# Redesigning a nanobody against an archaeal cupin

The target is an archaeal Cupin 2 conserved barrel domain protein.

Target sequence: MEVVRFNEMEEFNTPEGIMKPLFVSEKIAVIYLKIPAGLKVEPHSHPRDGAMIVTKGRVKLNDVELKAYDFAYISANFEVGMECEEKAEAILISVNPGYKSLDELKSILRRFEK

Starting nanobody, numbered sequentially along the chain: QVQLQQSGGGLVQAGGSLRLSCAASGRTSDIYYMGWFRQAPGKEREFVGGISWRSGSTTYADSVRGRFTISRDDAKATVYLQMNSLKPEDTAVYYCATRILDPKYNIFFMPGIWGQGTQVTVSS

Predicted structure:
Amino acid sequence: MEVVRFNEMEEFNTPEGIMKPLFVSEKIAVIYLKIPAGLKVEPHSHPRDGAMIVTKGRVKLNDVELKAYDFAYISANFEVGMECEEKAEAILISVNPGYKSLDELKSILRRFEK
Amino acid sequence: QVQLQQSGGGLVQAGGSLRLSCAASGRTSDIYYMGWFRQAPGKEREFVGGISWRSGSTTYADSVRGRFTISRDDAKATVYLQMNSLKPEDTAVYYCATRILDPKYNIFFMPGIWGQGTQVTVSS
């Protein structure tokens, strides 16, 4: 059993808001997002599966609105965009992330931070 | 990889206009979206607007809608932020940032690269 303490985790400023990586294994990665008001992301696809659970506010994935605790599983190669009218928070899960550790994910995110 | 070089900015009186530029270089074929953000002293960085690399479709935060326009020069991999009817509350450091699709890593809505930042100061 591996436990992560949310308030101890490092935050990164990104174009899509604040990202807080929580957990990385070979099978999954878990990232917390704070999403700024007015963000819109054009539909695009990924070669591997992902998921989102909204934890606060509302997020629209394509034509579907998700509110707090709604869950979306996003299959590989499915085109998905995101719209967020007001500030929102969510947890993202990446299946088979391709990076091997939390430190590697942090290194990736640091390259994109200011 | 991709690098972003910002230019433009400066001091302008309220009601005036400025145009910011963000030029992408390197592996620009990986870019699919460009966003503009700003950060005023003592405040959180906030989204200003963005443009799809593929469609040219634009989005804007409510606070700038109707005053700011984003455009792209397809040939130069450059995005512009035209800021009109500027107000003192628009004073901030403005950042462009891009979103990259990298097939090696699976990070949904993965962040791109940030530009170096450009100061905009609007005097009353």

All structures and shifts in binding described here are computed predictions, with no measurement to confirm them.

## Round 1: P103F

The P103F variant's predicted grip on the target is looser than before. P103, in the nanobody's CDR3 loop, hydrogen-bonds through its backbone to target R48. With phenylalanine there, no reliable binding pose emerges. Proline restricts the backbone, so it may help shape the loop in a way that a large aromatic residue cannot. The starting design remains the running best.

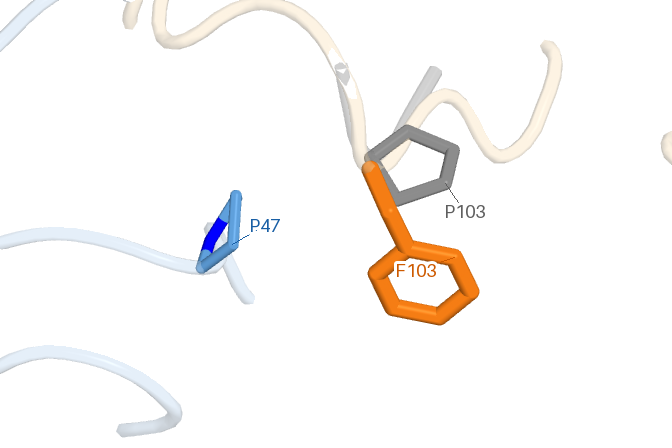
P103F near target P47, with the old side chain in gray, the new one in orange and target residues in blue. The close-ups each come from a single predicted structure, whose polar contacts are dashed; a bond that most other predictions lack is treated as absent in the text.

## Round 2: A97G, L101Y and F108R

If we introduce A97G, L101Y and F108R into CDR3, predicted binding holds steady. A97 rests against target P15 and L101 against target H44, whereas G97 only grazes P15 and Y101 skims target P47. F108 lies against target H46, D49, G50 and I74. Arginine keeps the H46 contact and hydrogen-bonds to the backbone of target R48.

Nanobody Y33 also picks up target P15, so new contacts may offset the lost packing. The changes are not kept.

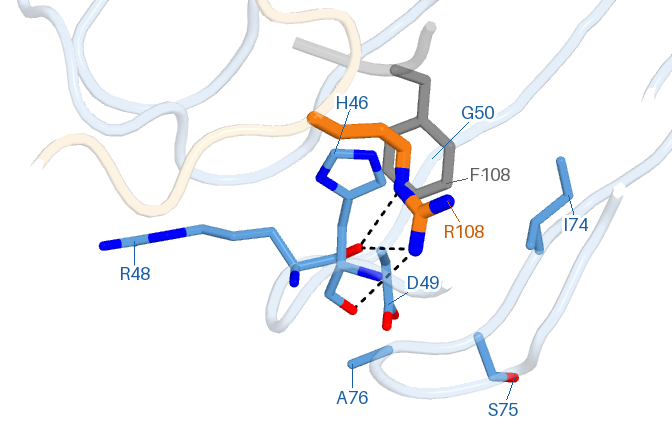
F108R among target H46, R48, D49, G50 and I74.

## Round 3: K104D, P111R and G112T

Together, K104D, P111R and G112T reduce predicted target engagement. In the starting CDR3, the K104 backbone bonds to target R48, P111 nestles among target T14, M19, L109 and F112, and G112 makes only glancing contact.

The variant has no dependable pose and is dropped. Arginine may be unwelcome in that largely nonpolar patch, but the charge reversal at 104 or the loss of a flexible glycine could also be responsible.

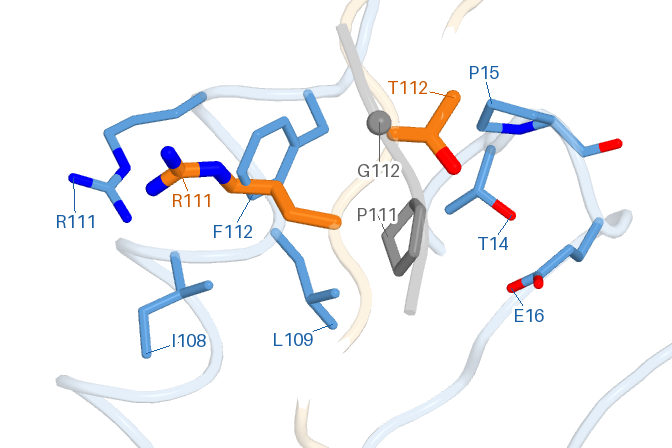
P111R and G112T laid onto the earlier pose, near target T14, P15, L109 and F112.

## Round 4: S57R

With S57R, predicted affinity falls below that of the running best. S57, in CDR2, has no consistent contact with the target, yet replacing it leaves the binding pose uncertain. Lost contacts don't explain this, though a long, charged side chain may be harder to accommodate than a small serine. S57 stays.

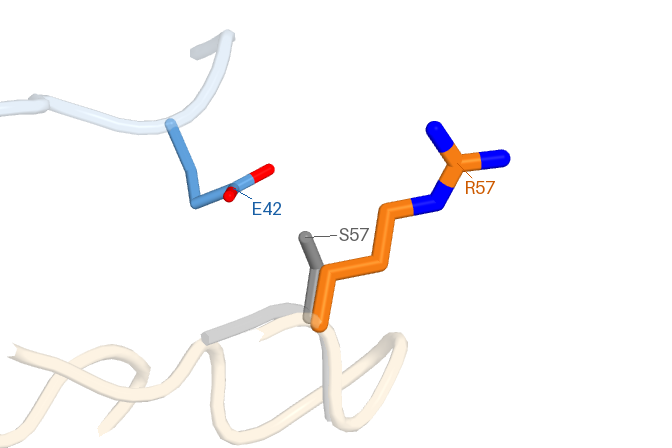
S57R shown with target E42.

## Round 5: S52R

In the S52R variant, recognition of the target is predicted to be poorer. S52 in CDR2 just brushes target E42, so arginine could in principle form a salt bridge. Instead, the nanobody cannot be placed with confidence. Arginine may be too bulky here to profit from the nearby opposite charge, and it is discarded.

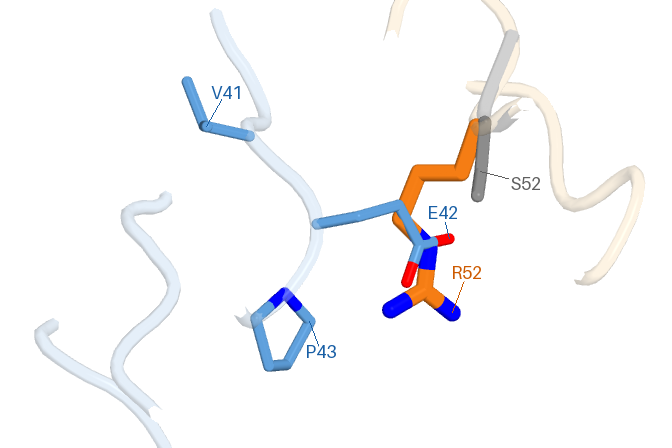
S52R laid onto the earlier pose, beside target V41, E42 and P43.

## Round 6: Y33K

The Y33K variant is expected to hold the target more loosely. Y33 in CDR1 lies against target K40 and hydrogen-bonds to its backbone. The change removes a broad aromatic surface and puts a positive charge near another lysine, either of which might explain why no clear pose results. Y33 stays.

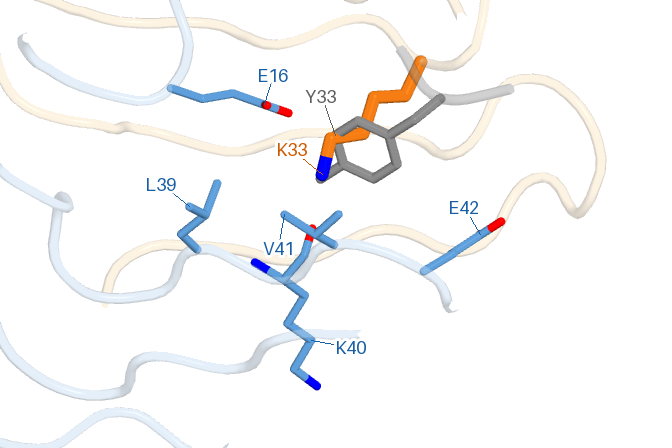
Y33K with target E16, L39, K40, V41 and E42.

## Round 7: P103L, N106Q and F109Y

If we introduce P103L, N106Q and F109Y, we see looser predicted binding. All three alter CDR3 contacts. P103 bonds to target R48, N106 forms a hydrogen-bond network with target D49, S94, V95, P97 and Y99, and F109 sits among target H44, M52, V80, M82 and L92.

The variant yields no trustworthy pose and is set aside. Glutamine's extra length could upset the network, tyrosine's hydroxyl could suit its greasy surroundings poorly, or losing the proline could be enough.

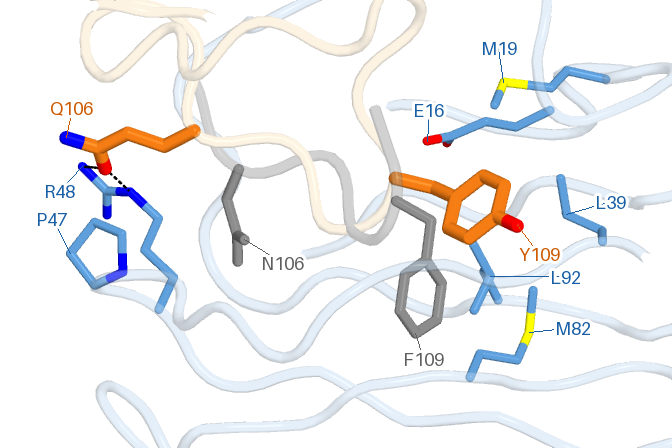
F109Y and N106Q with target residues including M19, R48, M82 and L92.

## Round 8: W53T, I107F and G112T

The computed effect of W53T, I107F and G112T is reduced engagement. W53 in CDR2 has no regular target partner. In CDR3, I107 leans on target Y99 and L105, while G112 lightly meets target P15 and F112. The variant's placement is unresolved. A rigid ring may fit badly at 107, but its effect cannot be separated from the two threonines. None is kept.

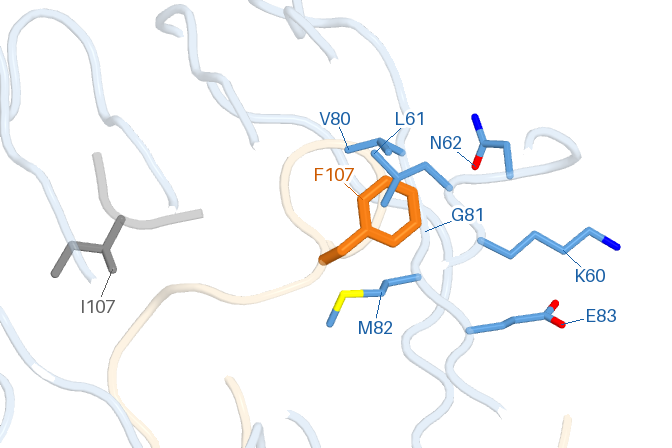
I107F laid onto the earlier pose, near target L61, N62, V80 and M82.

## Round 9: P111T

With P111T, predicted affinity is retained. Of this CDR3 proline's target partners, T14, M19, L109 and F112, threonine keeps only F112. Elsewhere, nanobody M110 gains contact with target H44, while N106 and F108 each lose some packing. The proline ring appears dispensable here, but a small, uncharged replacement brings no clear advantage, so the starting design continues.

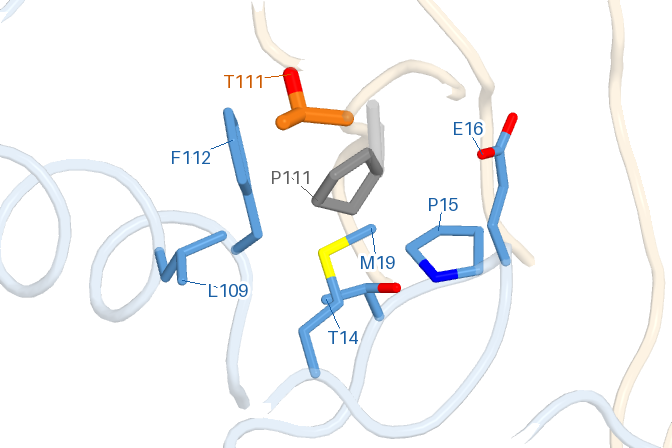
P111T among target T14, M19, L109 and F112.

## Round 10: F109I

In the F109I variant, predicted recognition is intact. The phenylalanine contacts target H44, M52, V80, M82 and L92, whereas isoleucine settles against target M19 and I31. Nanobody N106 also loses its hold on target P97. CDR3 seems able to trade one mostly hydrophobic resting place for another at little cost. The change is not carried forward.

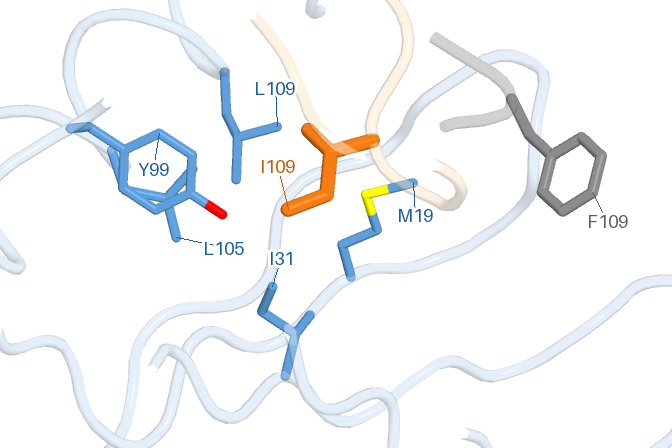
F109I with the old binder laid onto the new pose, near target M19, I31, Y99, L105 and L109.

## Round 11: P103L

The P103L variant's modelled grip is looser than the running best's. The pose in which P103 bonds to target R48 gives way to no convincing arrangement, so this part of round 7 is harmful even alone. Both leucine and phenylalanine fare poorly, supporting the idea that proline's backbone constraint matters more than hydrophobic bulk. P103 stays.

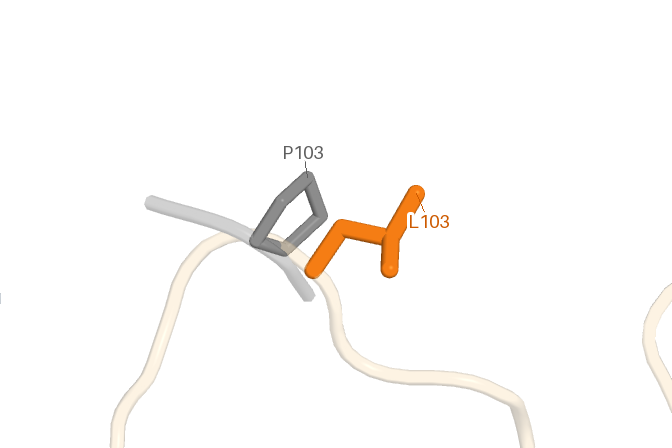
A close-up of P103L, with no target residue near enough to be drawn.

## Round 12: S52T, P111K and I113R

Introducing S52T, P111K and I113R gives looser predicted binding. S52 only grazes target E42, but P111 and I113 in CDR3 both press against target F112. The variant lacks a credible pose and is dropped. As in round 3, positive charge beside a nonpolar patch is a plausible cause, although neither round isolates it.

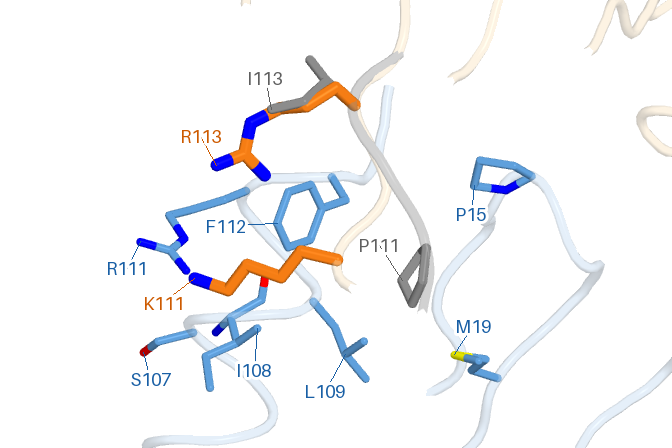
P111K and I113R laid onto the earlier pose, near target M19, I108, L109, R111 and F112.

## Round 13: R54E, R99I and M110P

R54E, R99I and M110P together lower predicted engagement. R54 in CDR2 hardly reaches target E79. In CDR3, R99 forms a salt bridge with target E16 and a hydrogen bond with target H44, and M110 rests on target F112.

No well-defined complex emerges. Isoleucine cannot replace arginine's polar bonds, and proline may distort the loop, but the blame cannot be assigned to one change. The starting design remains the running best.

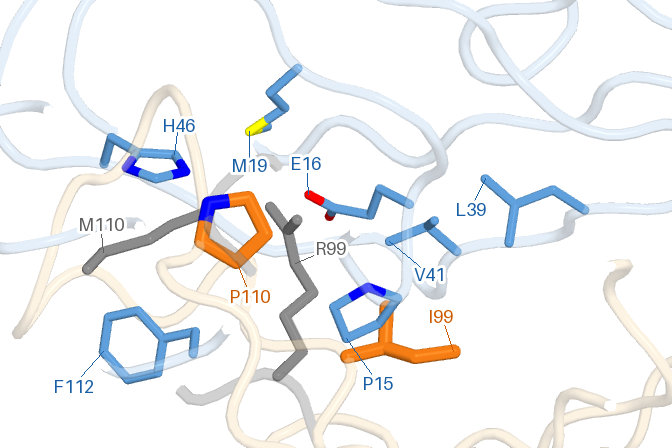
R99I and M110P laid onto the earlier pose, near target E16, M19, V41 and F112.

## Round 14: I107L

With I107L, predicted affinity improves over the running best. Isoleucine touches target Y99 and L105. Leucine keeps Y99, meets target S94 and makes a backbone hydrogen bond to target H46. Nanobody F109 gains target M19 and I31, and framework E44 forms a salt bridge with target K34, though some other contacts disappear.

Leucine is the same size as isoleucine but branches farther from the backbone, which may let CDR3 settle more comfortably. The I107L variant becomes the running best.

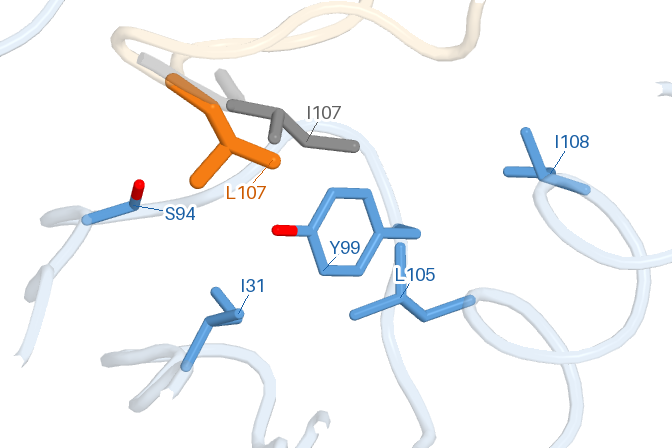
I107L among target I31, S94, Y99, L105 and I108.

## Round 15: P111L

With P111L added, predicted recognition is poorer. In the running best, P111 lies against I108 and F112 on a target helix. Leucine instead makes a backbone hydrogen bond to target E16, and the recently gained bonds to target H46 and K34 vanish. This version of CDR3 apparently cannot seat the larger side chain against the helix, and the change is not kept.

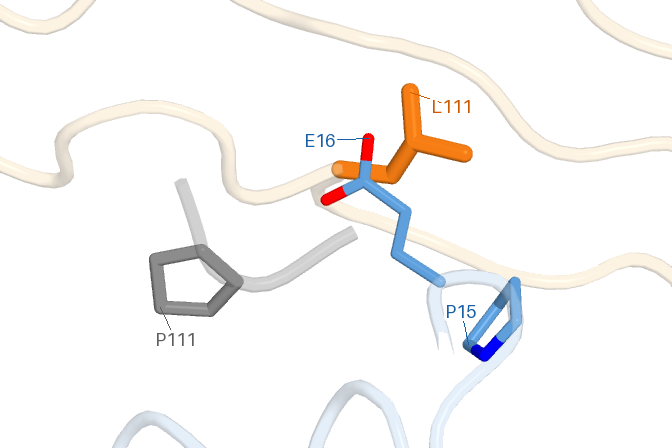
P111L with the old binder laid onto the new pose, beside target P15 and E16.

## Round 16: S52T, Y105G and F109V

The variant with S52T, Y105G and F109V has a tighter predicted grip. In CDR2, T52 still touches target E42 but lacks the hydrogen bond that serine makes in the running best. In CDR3, Y105 rests on target I108, while glycine only skims target H46, P47 and R48. V109 gives up phenylalanine's packing against target M19, I31 and L92, leaving faint contacts.

These local losses don't explain the gain. However, nanobody D102 now hydrogen-bonds to target Y99, and K104 meets target G98, so smaller residues may let the loop rearrange. All three changes enter the running best, and none can be credited alone.

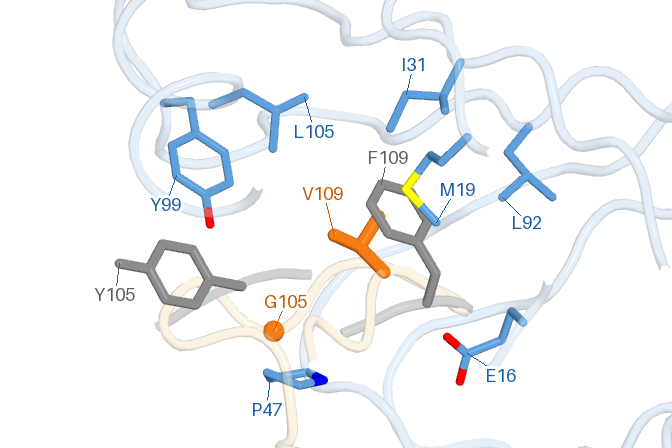
F109V and Y105G with target residues including M19, I31, P47, L92 and Y99.

## Round 17: P111L

If we introduce P111L into this new running best, we see far tighter predicted binding. Leucine keeps proline's contacts with target I108 and F112 and adds target L109, matching a hydrophobic side chain to a hydrophobic helix face. Nanobody Y33, F47 and S55 gain contacts with target V41, A37 and E42, respectively, while a few others are lost.

The same change hurts in round 15, so its value depends on the changes from round 16. Perhaps the slimmer, more flexible CDR3 now lets leucine reach the helix. P111L is kept.

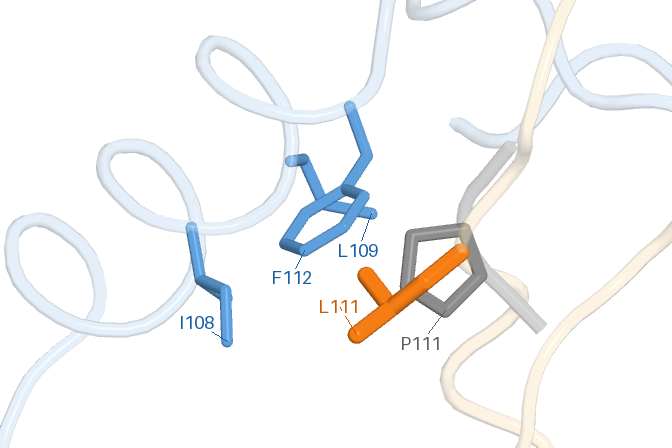
P111L beside target I108, L109 and F112.

## Round 18: Y32K, T52R and L101Y

The predicted effect of Y32K, T52R and L101Y is sharply reduced engagement. In CDR1, Y32 rests on target H44, whereas lysine scarcely reaches target E42. R52 forms a salt bridge with E42 but loses threonine's contact with target K40. Y101 meets target H46 in place of leucine's light touch on H44.

The pose shifts, and nanobody Y33 loses target L39 and V41 while F47 loses target A37. The new contacts seem not to repay this disruption, though no single change is isolated. All three are rejected.

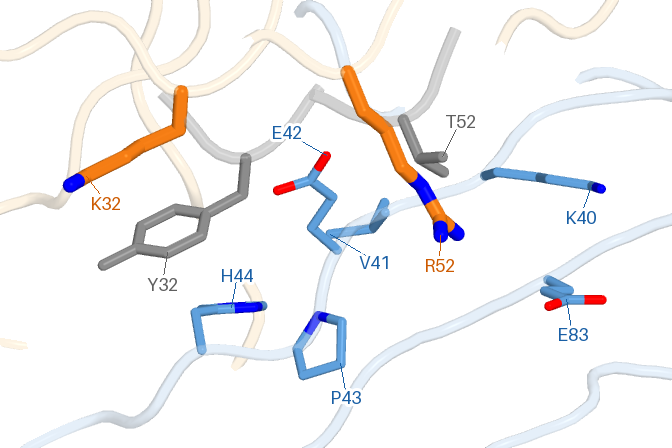
T52R and Y32K with target residues including K40, V41, E42 and H44.

## The final design

The best design overall comes from round 17. It carries S52T, Y105G, I107L, F109V and P111L, has a confidently modelled interface, and is predicted to bind far better than the start.

Final sequence: QVQLQQSGGGLVQAGGSLRLSCAASGRTSDIYYMGWFRQAPGKEREFVGGITWRSGSTTYADSVRGRFTISRDDAKATVYLQMNSLKPEDTAVYYCATRILDPKGNLFVMLGIWGQGTQVTVSS

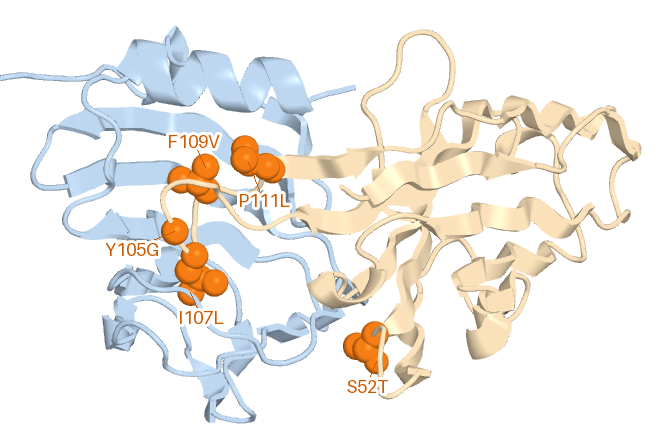
The whole final complex, with the target in pale blue, the nanobody in pale orange and side chains that differ from the start as orange spheres.

## What this target wants from a binder

The predictions favor a hydrophobic stretch of CDR3 that covers both the target's strands and its helix. In the final design, nanobody L107 meets target H46, I74 and V80, F108 lies against target M52 and L92, and M110 reaches target M19 and L33. Nanobody V109, L111 and I113 cover the helix from target L105 to F112. Fit appears to matter more than size: leucine is preferred to isoleucine at 107, while leucine at 111 helps only once T52, G105 and V109 have arrived as a group.

Polar side chains secure the surroundings. Nanobody R99 pairs with target E16, D102 bonds to target Y99, and N106 bonds to the backbone of target P97. The small CDR2 residues T52, S55 and S57 lie along target K40 and E42. The nanobody's aromatic Y33, F37 and W114 gather around target P15, and its F47 covers target P36 to L39.

The predictions argue against replacing the nanobody's P103 with a bulky residue, swapping Y33 for lysine, or placing arginine at 52 or 57. Positive charge at 111 or 113 also looks risky, though that evidence comes only from combined changes. Overall, they favor small polar side chains at these CDR2 positions and nonpolar ones facing the helix, on a CDR3 loop that can bring them into place.